Engineer: The target is a bacterial DUF4258 domain-containing protein: MGEIKAFKMTRERFEKLVNRLAADSSNITFINNCTHGDWERAVNYRQMLVCLQKGSVLSDPRWDEESQTHIGNMGRFHAGQDIVLEIALEKKQHLYVINVCQ

The starting design is an antibody Fv: VH: QVQLVQSGAEVKKPGASVKVSCKASGYTFRKRFMHWVRQAPGQGLEWMGYILPKLGVTKYAQNFQDRVTMTRDTSISTAYMELSRLRSDDTAVYYCARGLLRPSPGLMDYWGQGTTVTVSS VL: DIVMSQSPSSLSASVGDRVTITCKSSQSLYNDIFGKNYLAWYQQKPGKSPKLLIYWASTLQSGVPDRFSGSGSGTDFTLTISSLQPEDFATYYCQQSLFGVTFGQGTKLEIK

Predicted structure:
């Protein structure tokens, strides 16, 4: 019986997968953003996309058994704009933006 | 064939809570947004929020943020909407509606039959 | 929140008429990441659940008669019924989904 060894999900690996998948917006589902009252103050879709493409992973990703995804945070701190995304990575195929903060 | 079946009508007093269920069949429940929309008698449609069952992640309309809780049980393909601190102007028909995964939510292609909630003294 | 305004609030028309309903949003509904206007139209008959007619401003939902069409972009959108049928008596709603969800207040279409 051949058993494929499970790959550890490191910060570096998670980041590279997220950056790669975000190159094609069809791989992304945006669920939520950080909004209180006025949608004009919310992080817009372009800012979130750029964070996924060029941002850095801020903590070790964790496996979530219920959703079967790795959960992590991406941050981008650029031009006075501090964006942190909570994201879920489904295998090597799809990204979910769960939450957005400034 | 897609079907959304909601729980039956409810009569509540002001200050109580109501929990409406929406059982889905005919599609992969966990992979589509579920919306909740209400309609007061003679009024238009009012969006309350959505949940993505795969992740349990929600977004609520601002007017409901402090009173609504949306949950799901993926083992029985059922979504729930609970509205607390009821008042008479919460009297409405409450609908669940299936959304698309991409683009992000708002394309409500299948709707439940509606659940009438009456709040009266 | 994005405000959605429909016009007119109600109208009466005869079978065979061309009917036009407009919807204005307080902000552009164009999502440049996906290249779509996040505007949908729904039909609701008395006592029934709403039914999706059109999404992405102009794409006809499967099973909807081709006398229904949608047009517009950005902030201004139009639903057109090219030849009104008796079964088209209903209330029509536009809906944005770019940021959260907002419905227009509805347009009641009555048969003369």
């Amino acid at each position: 019986m051949g058993e494929i060894k499970a790959f550890k999900m490191t910060r570096e690996r998670f980041e590279k997968l997220v950056n790669r998948l975000a190159a094609d917006s069809s791989n992304i589902t945006f669920i939520n953003n950080c909004t209180h009252g006025d949608w004009e103050r919310a992080v817009n879709y372009r800012q979130m996309l750029v964070c996924l493409q060029k941002g850095s992973v801020l903590s070790d990703p964790r496996w979530d058994e219920e959703s079967q995804t790795h959960i992590g945070n991406m941050g981008r701190f650029h031009a006075g704009q501090d964006i942190v995304l909570e994201i879920a990575l489904e295998k090597k195929q799809h990204l979910y933006v769960i939450n957005v903060c400034q | 064939q897609v079907q959304l079946v909601q729980s039956g009508a409810e009569v509540k007093k002001p200050g109580a809570s109501v929990k409406v269920s929406c059982k889905a069949s005919g599609y992969t429940f966990r992979k589509r947004f579920m919306h909740w929309v209400r309609q007061a008698p003679g009024q238009g449609l009012e969006w309350m929020g959505y949940i993505l069952p795969k992740l349990g992640v929600t977004k609520y309309a601002q007017n409901f943020q402090d009173r609504v809780t949306m949950t799901r049980d993926t083992s029985i393909s059922t979504a729930y909407m609970e509205l607390s601190r009821l008042r008479s102007d919460d009297t409405a028909v409450y609908y669940c509606a299936r959304g698309l995964l991409r683009p992000s939510p708002g394309l409500m292609d299948y709707w439940g039959q509606g659940t009438t909630v009456t709040v009266s003294s | 929140d994005i405000v959605m305004s429909q016009s007119p609030s109600s109208l009466s028309a005869s079978v065979g008429d061309r009917v036009t309903i407009t919807c204005k949003s307080s902000q552009s509904l164009y999502n440049d990441i996906f290249g779509k206007n996040y505007l949908a139209w729904y039909q609701q008959k008395p006592g029934k659940s709403p039914k999706l007619l059109i999404y992405w401003a102009s794409t006809l939902q499967s099973g909807v008669p081709d006398r229904f069409s949608g047009s517009g972009s950005g902030t201004d959108f139009t639903l057109t019924i090219s030849s009104l049928q008796p079964e088209d008596f209903a209330t029509y709603y536009c809906q944005q989904s770019l940021f959260g969800v907002t419905f227009g207040q509805g347009t009641k279409l009555e048969i003369k």

Where do they meet?

Analyst: Heavy CDR-H1 and CDR-H2 cover target T29, I31, A88, Y96 and I98, a largely hydrophobic surface beside the acidic E90. Light CDR-L1 meets target S25, F30 and a helix bearing Y45, R46 and L49. Numbering is sequential along each chain, and antibody residues are labelled heavy or light. All structures and outcomes here are predictions rather than measurements, and real binding may differ.

Engineer: What does heavy L55N do in the first trial?

Analyst: It gives a far poorer predicted binder. The CDR-H2 leucine rests against target A88, Y96 and I98, a patch that probably suits a polar amide badly. The variant cannot be placed reliably, so its contacts are unknown.

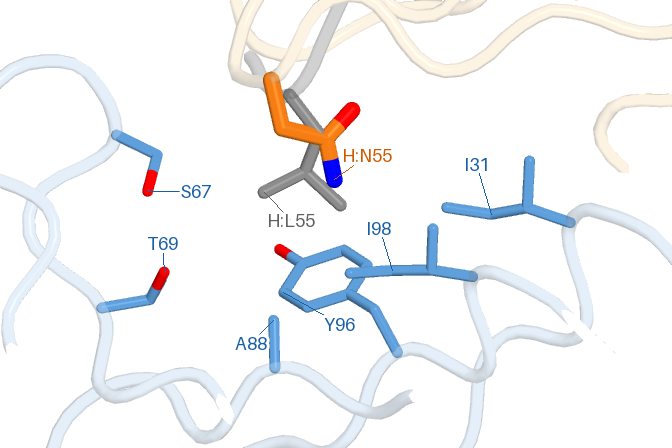
Heavy L55N laid onto the earlier pose, with the old side chain gray, the new one orange, and target residues including A88, Y96 and I98 blue. Each close-up shows one of several predicted models, with close polar atoms joined by dashes; the discussion ignores those that don't recur across predictions.

Engineer: And heavy R102W with heavy P105T, in CDR-H3?

Analyst: That is also a far poorer predicted binder. The arginine lies against target S26, and the proline grazes F30. With no dependable structure for the variant, neither mutation can be singled out.

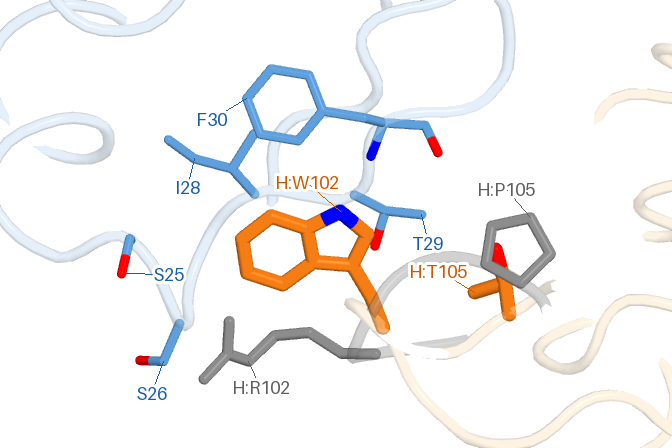
Heavy R102W and P105T near target S26, T29 and F30.

Engineer: What about light I33V, in CDR-L1?

Analyst: It is a better predicted binder and becomes the working design. Valine is one carbon smaller but still branched and hydrophobic, and it touches the same target Y45, R46 and L49. The contacts do not explain the gain.

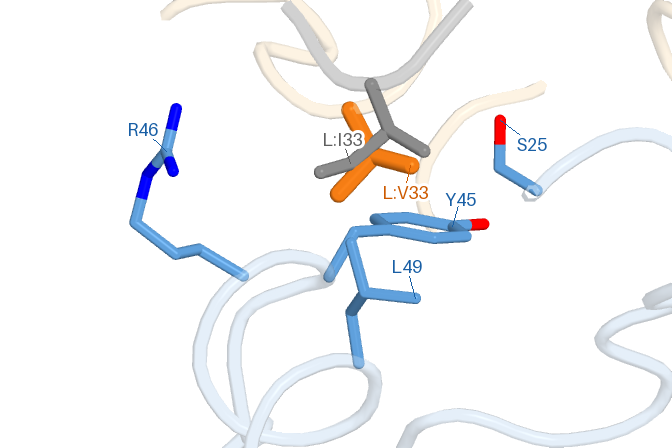
Light I33V beside target Y45, R46 and L49.

Engineer: How does heavy G99S with light L98F fare?

Analyst: Predicted binding is about the same, so the working design stays. Neither residue at heavy 99, in CDR-H3, steadily contacts the target. Light 98, in CDR-L3, keeps its packing and backbone hydrogen bond with target Y45, though its bond to N33 disappears.

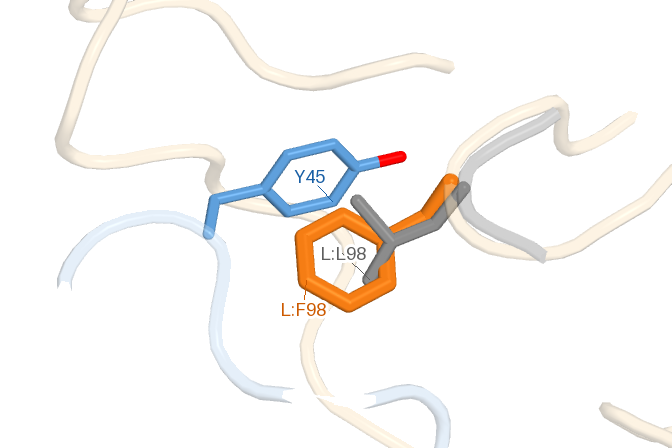
Light L98F beside target Y45.

Engineer: What happens with light D32S?

Analyst: The result is a poorer predicted binder. The CDR-L1 aspartate forms a salt bridge with target R46, which neutral serine only brushes. Losing the charge pair is the likely cause, and light L98 also loses its backbone bond to target Y45.

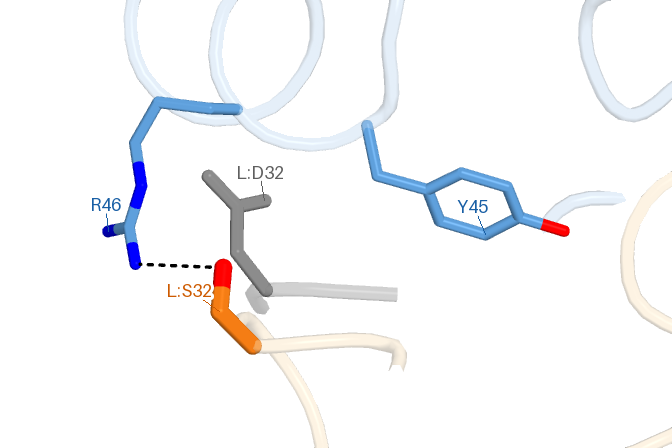
Light D32S near target Y45 and R46.

Engineer: And light F34N, in the same loop?

Analyst: This variant is a far poorer predicted binder. Phenylalanine lies against target S25 and F30, whereas the smaller, polar asparagine finds no lasting contact. A new hydrogen bond from heavy R102 to target H94 apparently cannot replace the ring's packing.

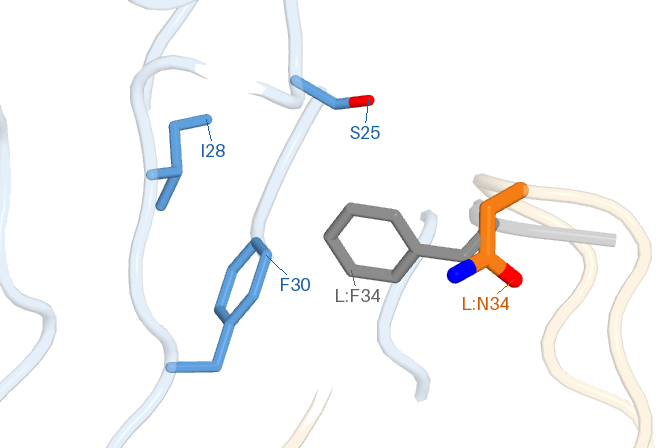
Light F34N near target S25, I28 and F30.

Engineer: What comes of pairing heavy L55I with light D32E?

Analyst: A far poorer predicted binder. Isoleucine keeps target Y96 but trades A88 for I98, and heavy K54 stops packing against target Y96. The longer glutamate touches target R46 without the salt bridge. Both mutations preserve chemical character, so shape and reach probably matter, but their effects cannot be separated.

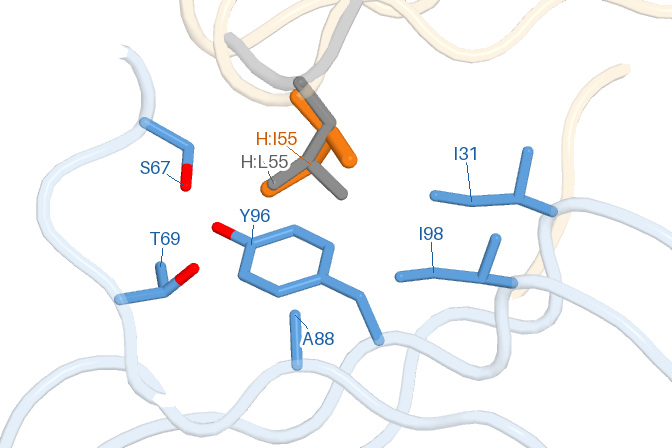
Heavy L55I among target A88, Y96 and I98.

Engineer: What about light L98F alone?

Analyst: It is a comparable predicted binder and is not kept. Both residues pack against target Y45 and make backbone hydrogen bonds to N33 and Y45. Those bonds need no particular side chain, which may explain the tolerance.

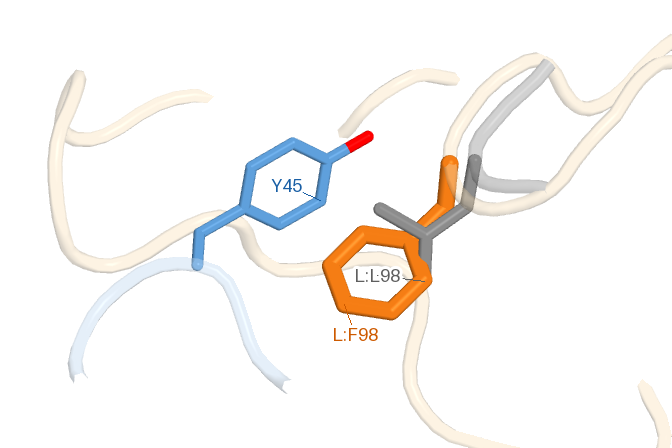
Light L98F with target Y45.

Engineer: How does light F34V compare?

Analyst: It is a poorer predicted binder than the working design. Like asparagine, valine loses the contacts with target S25 and F30. Hydrophobicity alone seems insufficient without the ring's size.

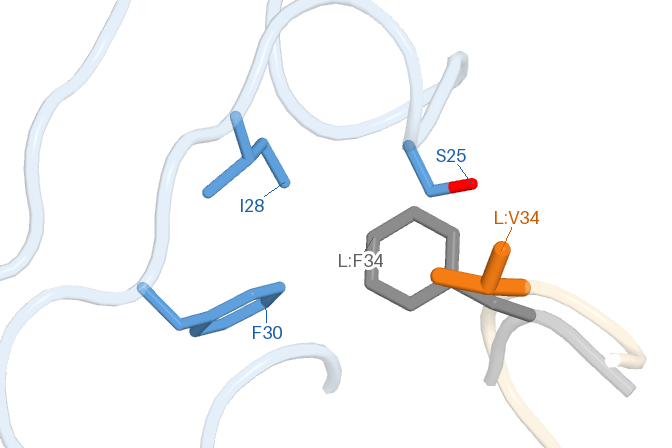
Light F34V near target S25, I28 and F30.

Engineer: And heavy P103Q together with the reversal light V33I?

Analyst: The pair makes a better predicted binder, and both mutations enter the working design. The CDR-H3 proline has no stable contact. Glutamine hydrogen bonds to the backbone of target S25 and I28, touches S26, and pairs backbone to backbone with F30, plausibly using the amide hydrogen that proline lacks. Light 33 keeps its partners, while some contacts elsewhere shift. Glutamine looks the likelier contributor, though this trial does not isolate it.

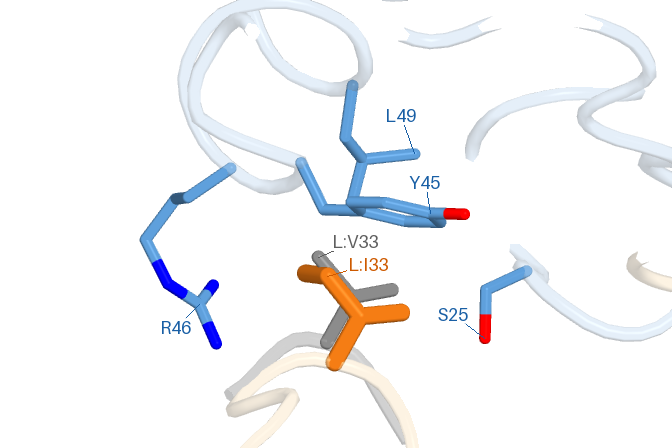
Light V33I beside target Y45, R46 and L49.

Engineer: What do heavy F33L and light F34K do together?

Analyst: They yield a far poorer predicted binder. In CDR-H1, leucine loses the ring's packing against target T29 and I31. The lysine still touches target F30 and bonds to the backbone of S25 and I28, while heavy Q103 loses its bond to target S25 and heavy V57 leaves target I31. Lost packing may outweigh the new polar contacts, but either mutation could be responsible.

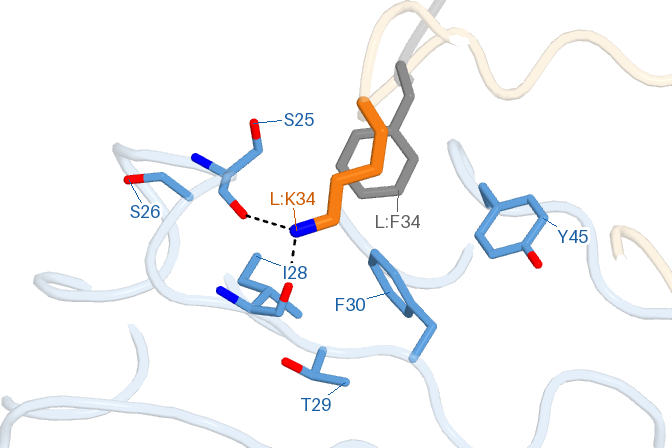
Light F34K near target S25, I28, F30 and Y45.

Engineer: What about heavy Q103G?

Analyst: Glycine makes it a poorer predicted binder. The backbone bond with target F30 survives, but the contacts with S25, S26 and I28 go. This suggests that the glutamine side chain contributes something beyond removing proline.

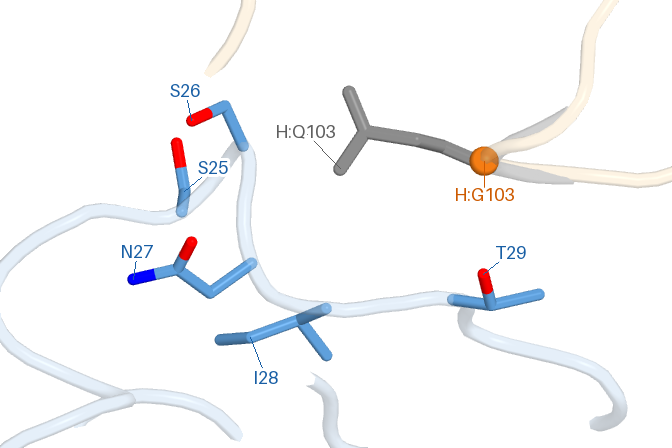
Heavy Q103G near target S25, S26 and I28.

Engineer: And its neighbour, heavy S104D?

Analyst: That is a better predicted binder and is carried forward. Serine only skims target F30 and Y45, and aspartate has no steady contact, so the benefit is probably indirect. Heavy R102 gains a salt bridge with target E90 and a hydrogen bond to Y96, giving up its backbone bond to T29. Heavy T58 gains a backbone bond to target N32, while heavy K59 and heavy Q103 lose contacts with target W39 and S25, respectively.

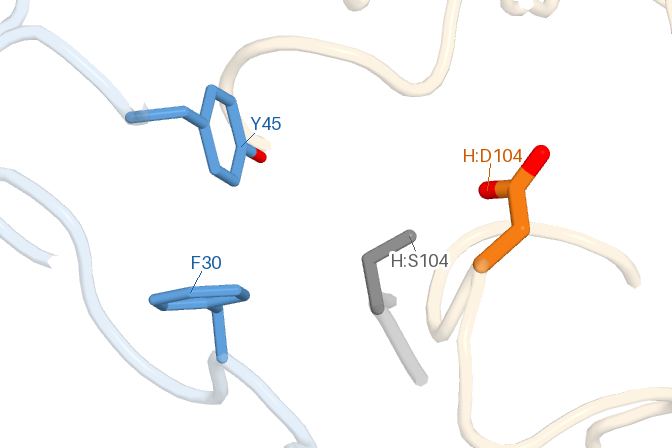
Heavy S104D near target F30 and Y45.

Engineer: How does heavy L52H fare, in CDR-H2?

Analyst: It is a poorer predicted binder. Leucine sits against target Y96, whereas the more polar histidine touches I31 instead. Heavy T58 and light F99 lose contacts with target N32 and N33, respectively. Heavy Q103 regains hydrogen bonds, apparently without making up the difference.

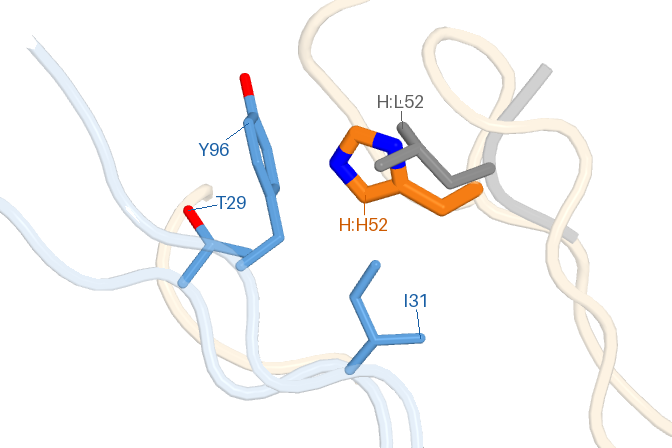
Heavy L52H near target T29, I31 and Y96.

Engineer: And heavy Y50D with heavy L52K?

Analyst: The combination is a far poorer predicted binder. Tyrosine's hydrogen bond to the target I31 backbone gives way to one from aspartate to N32, while lysine still touches Y96. The pose shifts, and heavy K54, L55 and T58 each lose contact with part of the site. New charges may disturb this hydrophobic area, though neither mutation is tested alone.

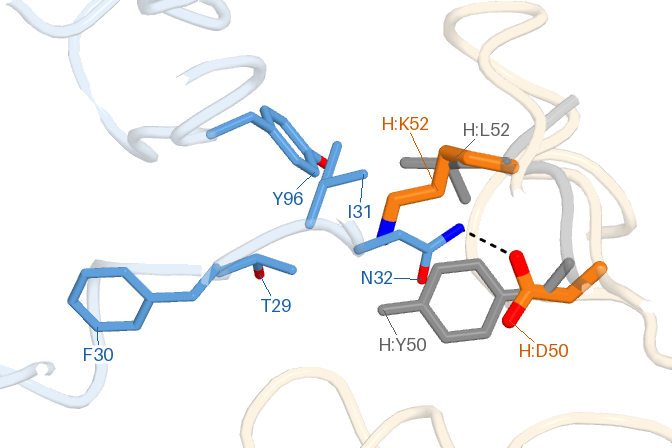
Heavy Y50D and L52K near target I31, N32 and Y96.

Engineer: Which design is best overall?

Analyst: The one with heavy P103Q and S104D, and light I33 restored. It is a far better predicted binder than the start, with a confidently modelled interface: VH: QVQLVQSGAEVKKPGASVKVSCKASGYTFRKRFMHWVRQAPGQGLEWMGYILPKLGVTKYAQNFQDRVTMTRDTSISTAYMELSRLRSDDTAVYYCARGLLRQDPGLMDYWGQGTTVTVSS VL: DIVMSQSPSSLSASVGDRVTITCKSSQSLYNDIFGKNYLAWYQQKPGKSPKLLIYWASTLQSGVPDRFSGSGSGTDFTLTISSLQPEDFATYYCQQSLFGVTFGQGTKLEIK

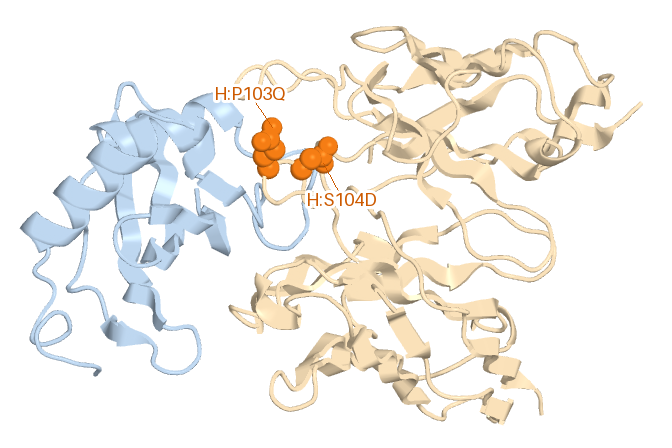
The final complex, with the target pale blue, the binder pale orange, and side chains that differ from the start as orange spheres.

Engineer: What does this target want from a binder?

Analyst: The predictions favor hydrophobic packing from both chains. Leucines at heavy 52 and 55 cover the target's Y96 and A88 patch, heavy F33 covers target T29 and I31, and light F34 sets a large ring against target S25 and F30. Along the target's Y45 helix, light 33 accepts valine or isoleucine, and light 98 leucine or phenylalanine.

Around that packing, they favor well-placed polar groups: light D32 opposite target R46, heavy K54 and R102 opposite target E90, and heavy Y50 and Q103 along the target's backbone near I31 and F30. Aspartate at heavy 104 seems to help indirectly.

They argue against polar replacements for the CDR-H2 leucines, smaller residues at light 34, removing the charge at light 32, and stripping the side chain from heavy 103. Even conservative mutations warrant caution where they alter the fit against target A88 or the reach to target R46.